A nanobody against the bacterial toxin YoeB

The surface that the nanobody covers on the bacterial toxin YoeB consists mostly of loops, along with a short piece of helix and one position on a strand. It mixes exposed hydrophobic side chains with charged and polar groups. All structures and effects on binding described here come from computer prediction, not from experiment.

Target: MAEKVSKIHYTSHYLKGYAKLPKRIQGKQDKKEQWFRANPFDIRLETHNLQGNLKGFYAYSITRTHRALFRFITPNEVIFYDIGTHSVYK

Starting nanobody: QVQLQESGGGLVQAGGSLRLSCAASGSTFILISAGWYRQAPGKEREFVAAISRRGSTSYADSVKGRFTISRDNAKNTVYLQMNSLKPEDTAVYYCAVVVRGRTYQFYWGQGTQVTVSS

Modelled complex:
Amino acid sequence: MAEKVSKIHYTSHYLKGYAKLPKRIQGKQDKKEQWFRANPFDIRLETHNLQGNLKGFYAYSITRTHRALFRFITPNEVIFYDIGTHSVYK
Amino acid sequence: QVQLQESGGGLVQAGGSLRLSCAASGSTFILISAGWYRQAPGKEREFVAAISRRGSTSYADSVKGRFTISRDNAKNTVYLQMNSLKPEDTAVYYCAVVVRGRTYQFYWGQGTQVTVSS
Repeated sequence: MAEKVSKIHYTSHYLKGYAKLPKRIQGKQDKKEQWFRANPFDIRLETHNLQGNLKGFYAYSITRTHRALFRFITPNEVIFYDIGTHSVYK
Repeated sequence: QVQLQESGGGLVQAGGSLRLSCAASGSTFILISAGWYRQAPGKEREFVAAISRRGSTSYADSVKGRFTISRDNAKNTVYLQMNSLKPEDTAVYYCAVVVRGRTYQFYWGQGTQVTVSS
């Protein structure tokens, strides 16, 4: 699997979730996205697959309570679907 | 299921060295990414070092030039060479990995204590 992500697409649901976050959390996500673009499996992201009705999706940690939800389109291109607390796992 | 076994911690004088090891074992898997974190009493767990599948490394500013992360893929083991240790390096050190078995999974180690006396 390629390590670099060259393109990120954002759903409108993700964008709404991001806009609702406190500025401190938005800043943390902006930093995490920089690491993600360089390597989506950077250990600092704690990236993992999800199970159940989210099978095929991935999540990474922004804080202990906040996650970003995404899928790969290609090894270098992803879609961000949601961001927020553990409710993104619904 | 993958288990992590950390070793190499202990008590050392300031200026000394320690080498931490983290061996991953279990069902068939590929070690994708690994890293070391640390947590001092009363502080949040903080990033120390990371190594990618291809060997690219990253370090916290506080340890650059003193600590070196490496990996031995044949042994599924990650190392942290810690030189020029300072009292502020005192913490519980945790290994962390991303592995690929049937899916990608993230695991924490249980931690190993490093104590640096002045």

Residues are numbered sequentially along each chain, without an antibody numbering scheme. Every swap is in the nanobody, and each variant is built on and compared with the baseline, the best design up to that point.

Variant 1. Q: Ser33 in CDR1 hydrogen-bonds to the backbone of target Phe41 and rests against target Ile43. What does S33G do? A: It is predicted to weaken binding greatly, so the baseline stays. Gly33 makes no hydrogen bond and only grazes Ile43. Removing the side chain probably costs both a polar anchor and some packing.

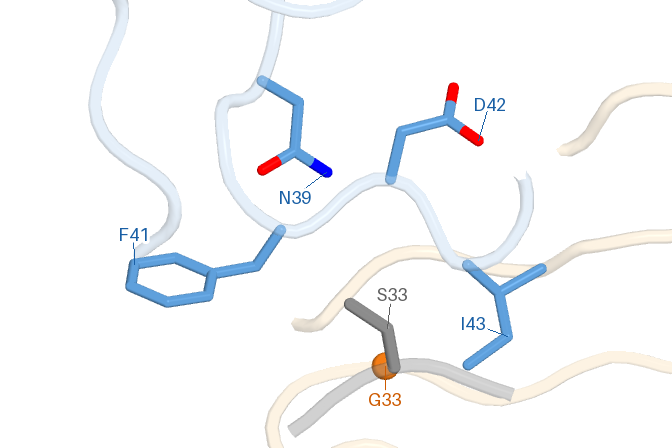
S33G near target Phe41 and Ile43, with the old side chain in gray, the new one in orange and target residues in blue. The close-ups each come from a single predicted structure, whose polar contacts are dashed; some don't hold up in repeat predictions, and the text doesn't count them.

Variant 2. Q: Tyr104 in CDR3 lies against target Phe41, Asn49 and Tyr58, and its backbone hydrogen-bonds with Asn49. How does Y104V fare? A: The swap is expected to enhance affinity and joins the baseline. Val104 no longer packs against Asn49 but keeps both aromatic neighbours and the backbone bonds. A compact, branched side chain may fit beside the two rings more easily, and may favor the extended backbone that pairs with Asn49.

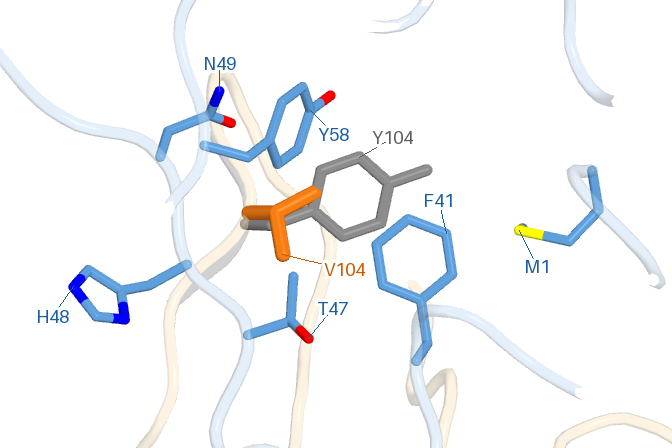
Y104V with target Phe41, Asn49 and Tyr58.

Variant 3. Q: Ser33 bonds to the backbone of target Phe41, while Ser52 in CDR2 just brushes target Asn39. What follows from S33V with S52Q? A: The pair is far inferior by the score and is dropped. The variant cannot be placed on the target with confidence, so its contacts are unknown. Valine has no hydroxyl for the hydrogen bond and glutamine needs more room than serine, so either swap could be responsible.

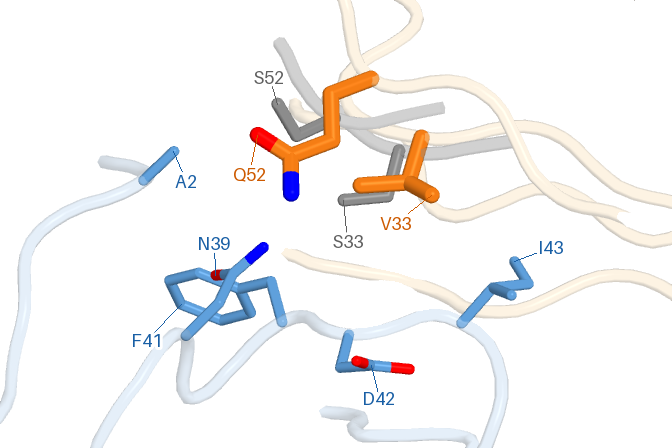
S33V and S52Q with target Asn39, Phe41 and Ile43.

Variant 4. Q: Thr103 in CDR3 sits against target Asn49. What is the effect of T103G? A: Binding is predicted to weaken, and threonine stays. Gly103 hardly reaches Asn49. Besides losing that packing, glycine may loosen the loop right beside the backbone bonds made by Val104.

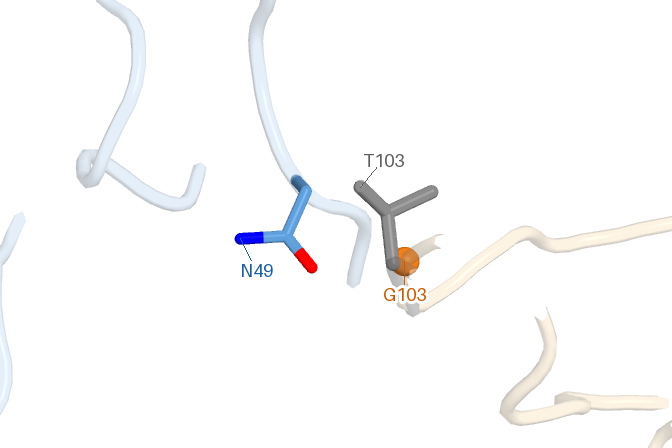
T103G beside target Asn49.

Variant 5. Q: In CDR3, Val98 lightly touches target Phe41, Ile43 and Thr47, and Val104 packs against target Phe41 and Tyr58 while bonding to Asn49. How do V98N and V104I perform together? A: They are expected to reduce affinity, and neither is kept. Asn98 gains a hydrogen bond to the backbone of Thr47, Ile104 repeats the valine's contacts, and nanobody Arg100 now meets target Met1. Burying a polar amide near hydrophobic residues may cost more than its bond returns, though the two swaps cannot be separated.

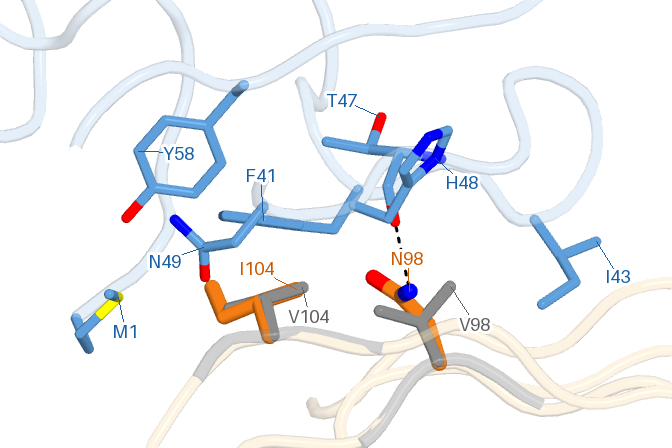
V98N and V104I with target Phe41, Ile43, Thr47, Asn49 and Tyr58.

Variant 6. Q: In CDR2, Arg54 forms a salt bridge with target Glu3, and Ser58 barely reaches target Arg44. What comes of R54S with S58D? A: This variant is superior by the score, and both swaps enter the baseline. Ser54 has no lasting target contact, while nanobody Asp58 forms a salt bridge with Arg44. An ion pair at the helix may be worth more than one near the target's N-terminus, but neither swap is tested alone.

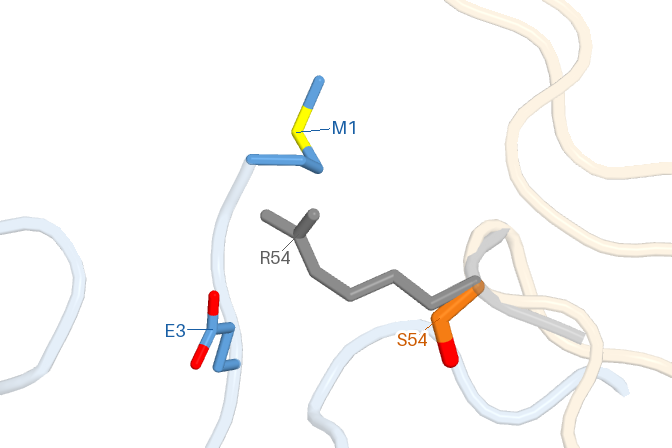
R54S with target Met1 and Glu3.

Variant 7. Q: Phe106 in CDR3 packs against target Ile43 and Glu46. What happens with F106Y? A: Affinity is expected to fall, so phenylalanine remains. Tyr106 hydrogen-bonds to Glu46 and lies against Glu46 and target His48, but leaves Ile43. Elsewhere, nanobody Ser33 gains contacts with target Asn39 and Phe41, and nanobody Tyr37 with Ile43. These gains apparently do not make up for putting a more polar ring in this spot.

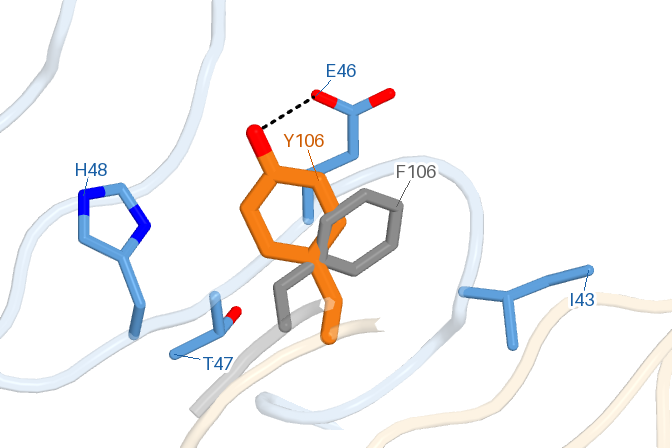
F106Y with target Ile43, Glu46 and His48.

Variant 8. Q: Ala50 in CDR2 makes only glancing contact with target Ile43. How does A50I compare with the baseline? A: A large weakening of binding is predicted, and the swap is discarded. Ile50 does pack against Ile43, as does nanobody Tyr37, and nanobody Ser52 and Ser54 pick up hydrogen bonds to target Glu3. The added contacts do not explain the loss. Possibly the bulkier side chain pushes the target into a less favorable position.

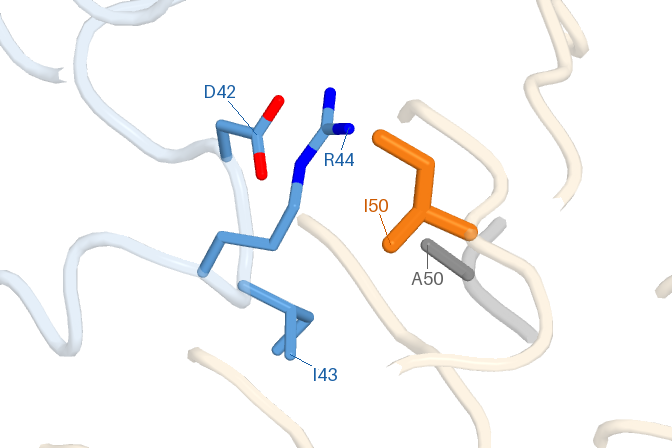
A50I with target Asp42, Ile43 and Arg44.

Variant 9. Q: Arg100 in CDR3 leans on target Met1. What does R100I bring? A: The variant is inferior by the score, leaving the baseline unchanged. Ile100 touches the same methionine, so the contacts offer no explanation. Arginine may simply suit this part of the loop better than a hydrophobic residue does.

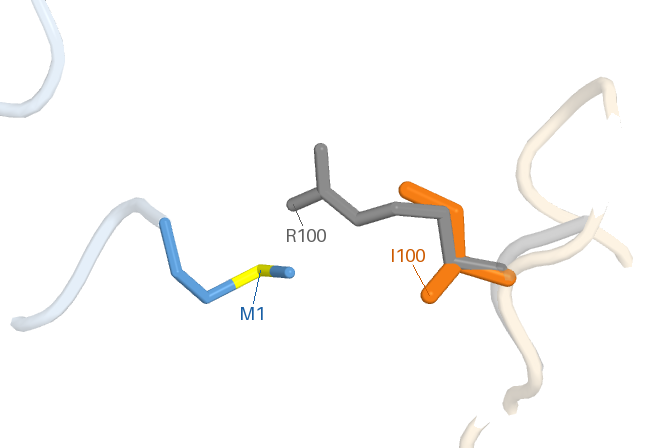
R100I beside target Met1.

Variant 10. Q: Val98 in CDR3 only skims target Phe41, Ile43 and Thr47. What is the result of V98I? A: It is predicted to strengthen binding and is carried forward. Ile98 packs against all three residues and against target Glu46 too. The extra carbon seems to fill a gap while keeping the position hydrophobic, which the asparagine of variant 5 does not.

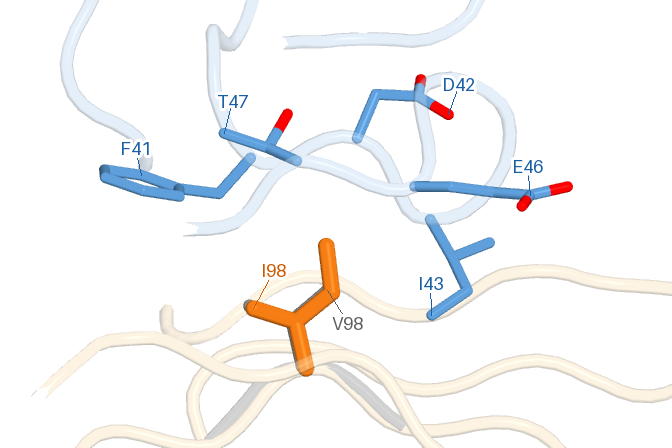
V98I with target Phe41, Ile43, Glu46 and Thr47.

Variant 11. Q: Phe106 rests on target Ile43 and Glu46. How does F106H turn out? A: It is expected to reduce affinity and is not adopted. His106 holds on to Glu46 but loses Ile43. As with tyrosine, a more polar ring appears to be a poorer partner for this part of the target.

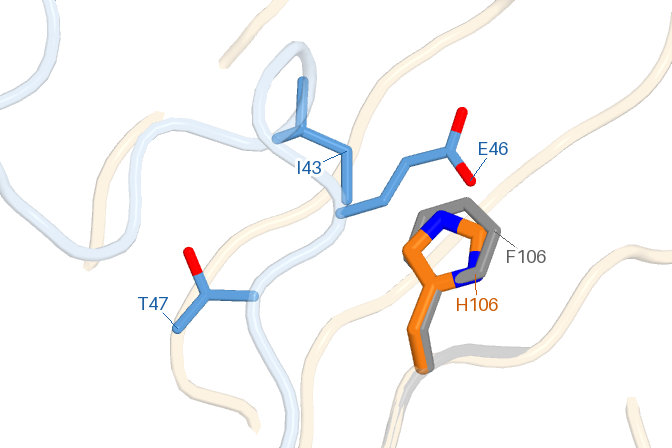
F106H with target Ile43, Glu46 and Thr47.

Variant 12. Q: In CDR3, Thr103 packs against target Asn49, and Gln105 grazes target His48 and Gln51. What do T103S and Q105T do together? A: Predicted binding is essentially unchanged, and the baseline stands. Ser103 still lies against Asn49, and Thr105 brushes only His48. Unless the swaps offset each other, position 103 needs a small side chain but not threonine's methyl group, and position 105 contributes little.

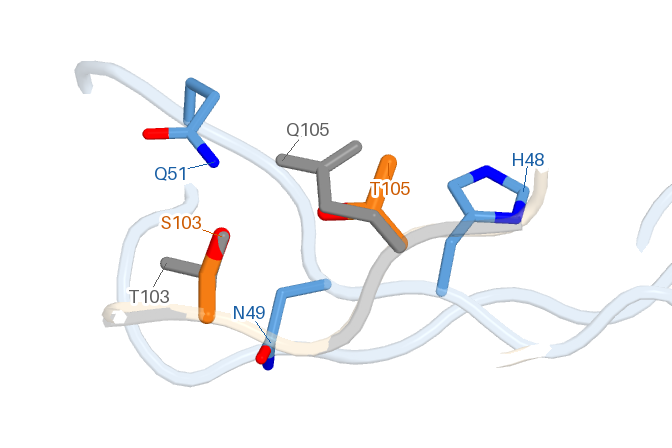
T103S and Q105T with target His48, Asn49 and Gln51.

Variant 13. Q: Ser33 in CDR1 hydrogen-bonds to the backbone of target Phe41. What about S33K? A: This swap is expected to reduce affinity sharply and is set aside. No reliable placement on the target emerges. Lysine can donate hydrogen bonds, but it is probably too long, and too costly to bury, in a space that suits serine.

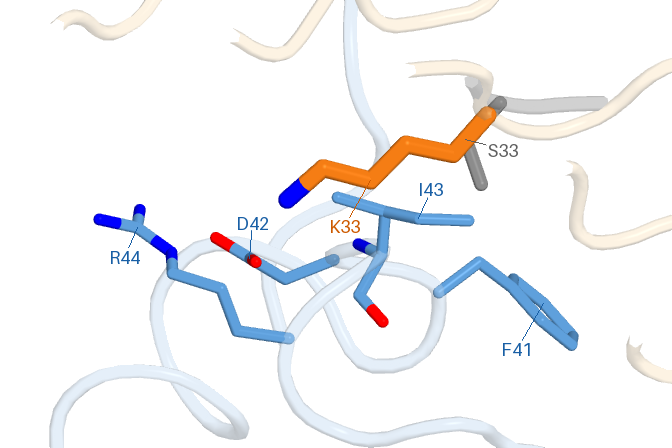
S33K laid onto the earlier design's pose, with target Phe41, Asp42, Ile43 and Arg44.

Variant 14. Q: Starting again from Ser33 and its bond to the backbone of target Phe41, how does S33N do? A: By the score it is inferior, so serine is retained. Asn33 keeps the hydrogen bond and also packs against Phe41. Preserving the bond may be why it loses less than glycine or lysine, while its larger amide probably fits less comfortably than a hydroxyl.

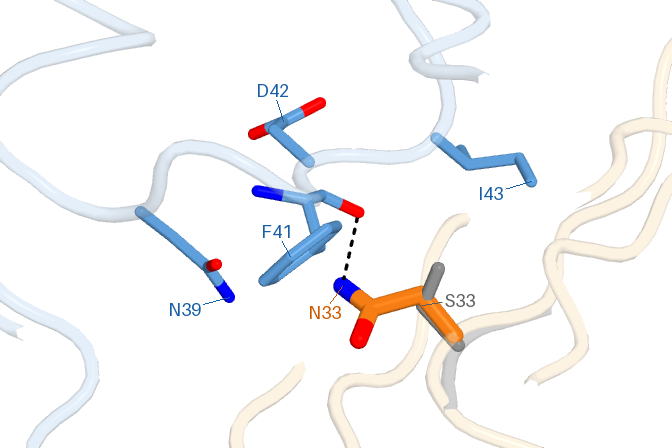
S33N with target Asn39, Phe41 and Ile43.

Variant 15. Q: Ser33 bonds to target Phe41, and Val104 sits against target Phe41 and Tyr58 with its backbone bonded to Asn49. What is the outcome of S33A with V104I? A: The combination is predicted to weaken binding and goes no further. Ala33 packs against target Ile43 but lacks the hydrogen bond. Ile104 keeps the valine's contacts and adds packing with target His48 and Asn49. The missing bond is a plausible cause, although V104I is never tested alone and may share the cost.

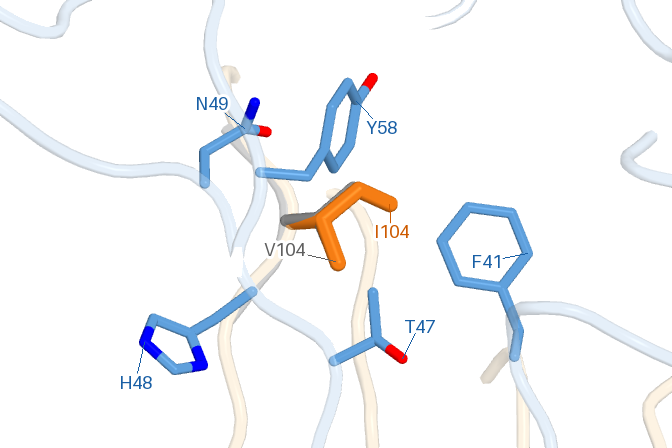
V104I with target Phe41, His48, Asn49 and Tyr58.

Variant 16. Q: Arg100 now just grazes target Phe41, and Phe106 packs against target Ile43 and Glu46. Where do R100Y and F106Y lead? A: The variant is much inferior by the score, and the baseline holds. Tyr100 and nanobody Ile32 both meet target Met1, and Tyr106 keeps Ile43 and Glu46 this time, so lost contacts do not account for the drop. F106Y alone is unfavorable in an earlier baseline, and replacing Arg100 may add to that penalty.

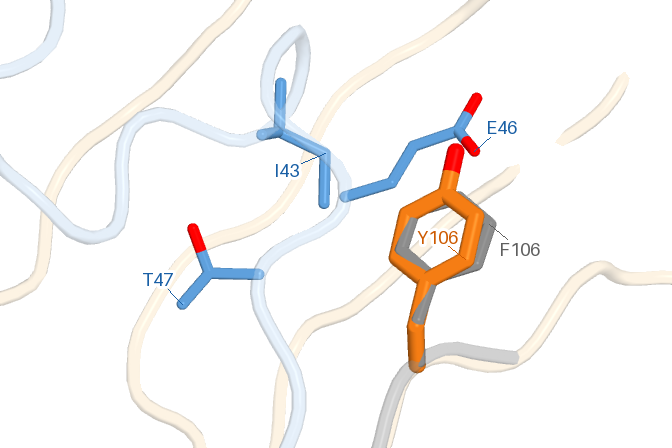
F106Y with target Ile43, Glu46 and Thr47.

The best design overall is variant 10, which carries R54S, S58D, V98I and Y104V. It is far superior to the start by the score, and its interface is predicted with confidence.

Final nanobody: QVQLQESGGGLVQAGGSLRLSCAASGSTFILISAGWYRQAPGKEREFVAAISRSGSTDYADSVKGRFTISRDNAKNTVYLQMNSLKPEDTAVYYCAVIVRGRTVQFYWGQGTQVTVSS

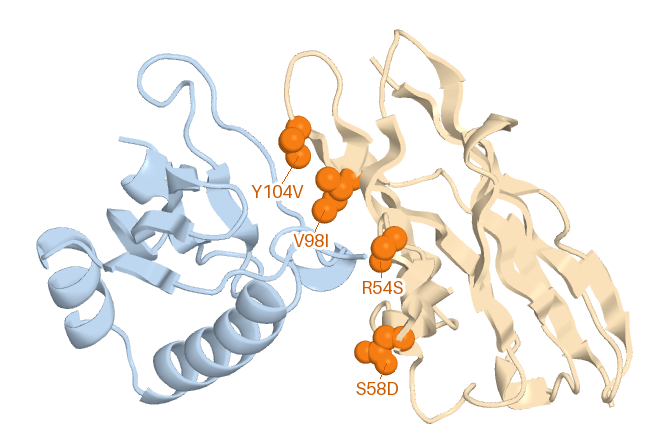
The final complex, with the target in pale blue, the nanobody in pale orange and the side chains that differ from the start as orange spheres.

The predictions favor a binder that wraps target Phe41 and Ile43 in well-fitted hydrophobic side chains. On the nanobody, that means isoleucine at 98, a compact valine at 104 and phenylalanine at 106, supported by Ile32 and Ala96 in contacts that no variant tests.

They also favor a few polar anchors. Nanobody Ser33 offers a small hydroxyl to the backbone of target Phe41. The backbone at nanobody position 104 pairs with target Asn49, with threonine or possibly serine alongside at 103. Nanobody Asp58, introduced together with Ser54, pairs with target Arg44, which also rests against nanobody Phe47.

The changes to avoid, by these predictions, are replacing Ser33, adding bulk at 50, placing glycine at 103, using a more polar ring at 106 and, more tentatively, putting a polar residue at 98 or a hydrophobic one in place of Arg100. Extra contacts alone are a poor guide, since several variants gain them and are still predicted to bind more weakly.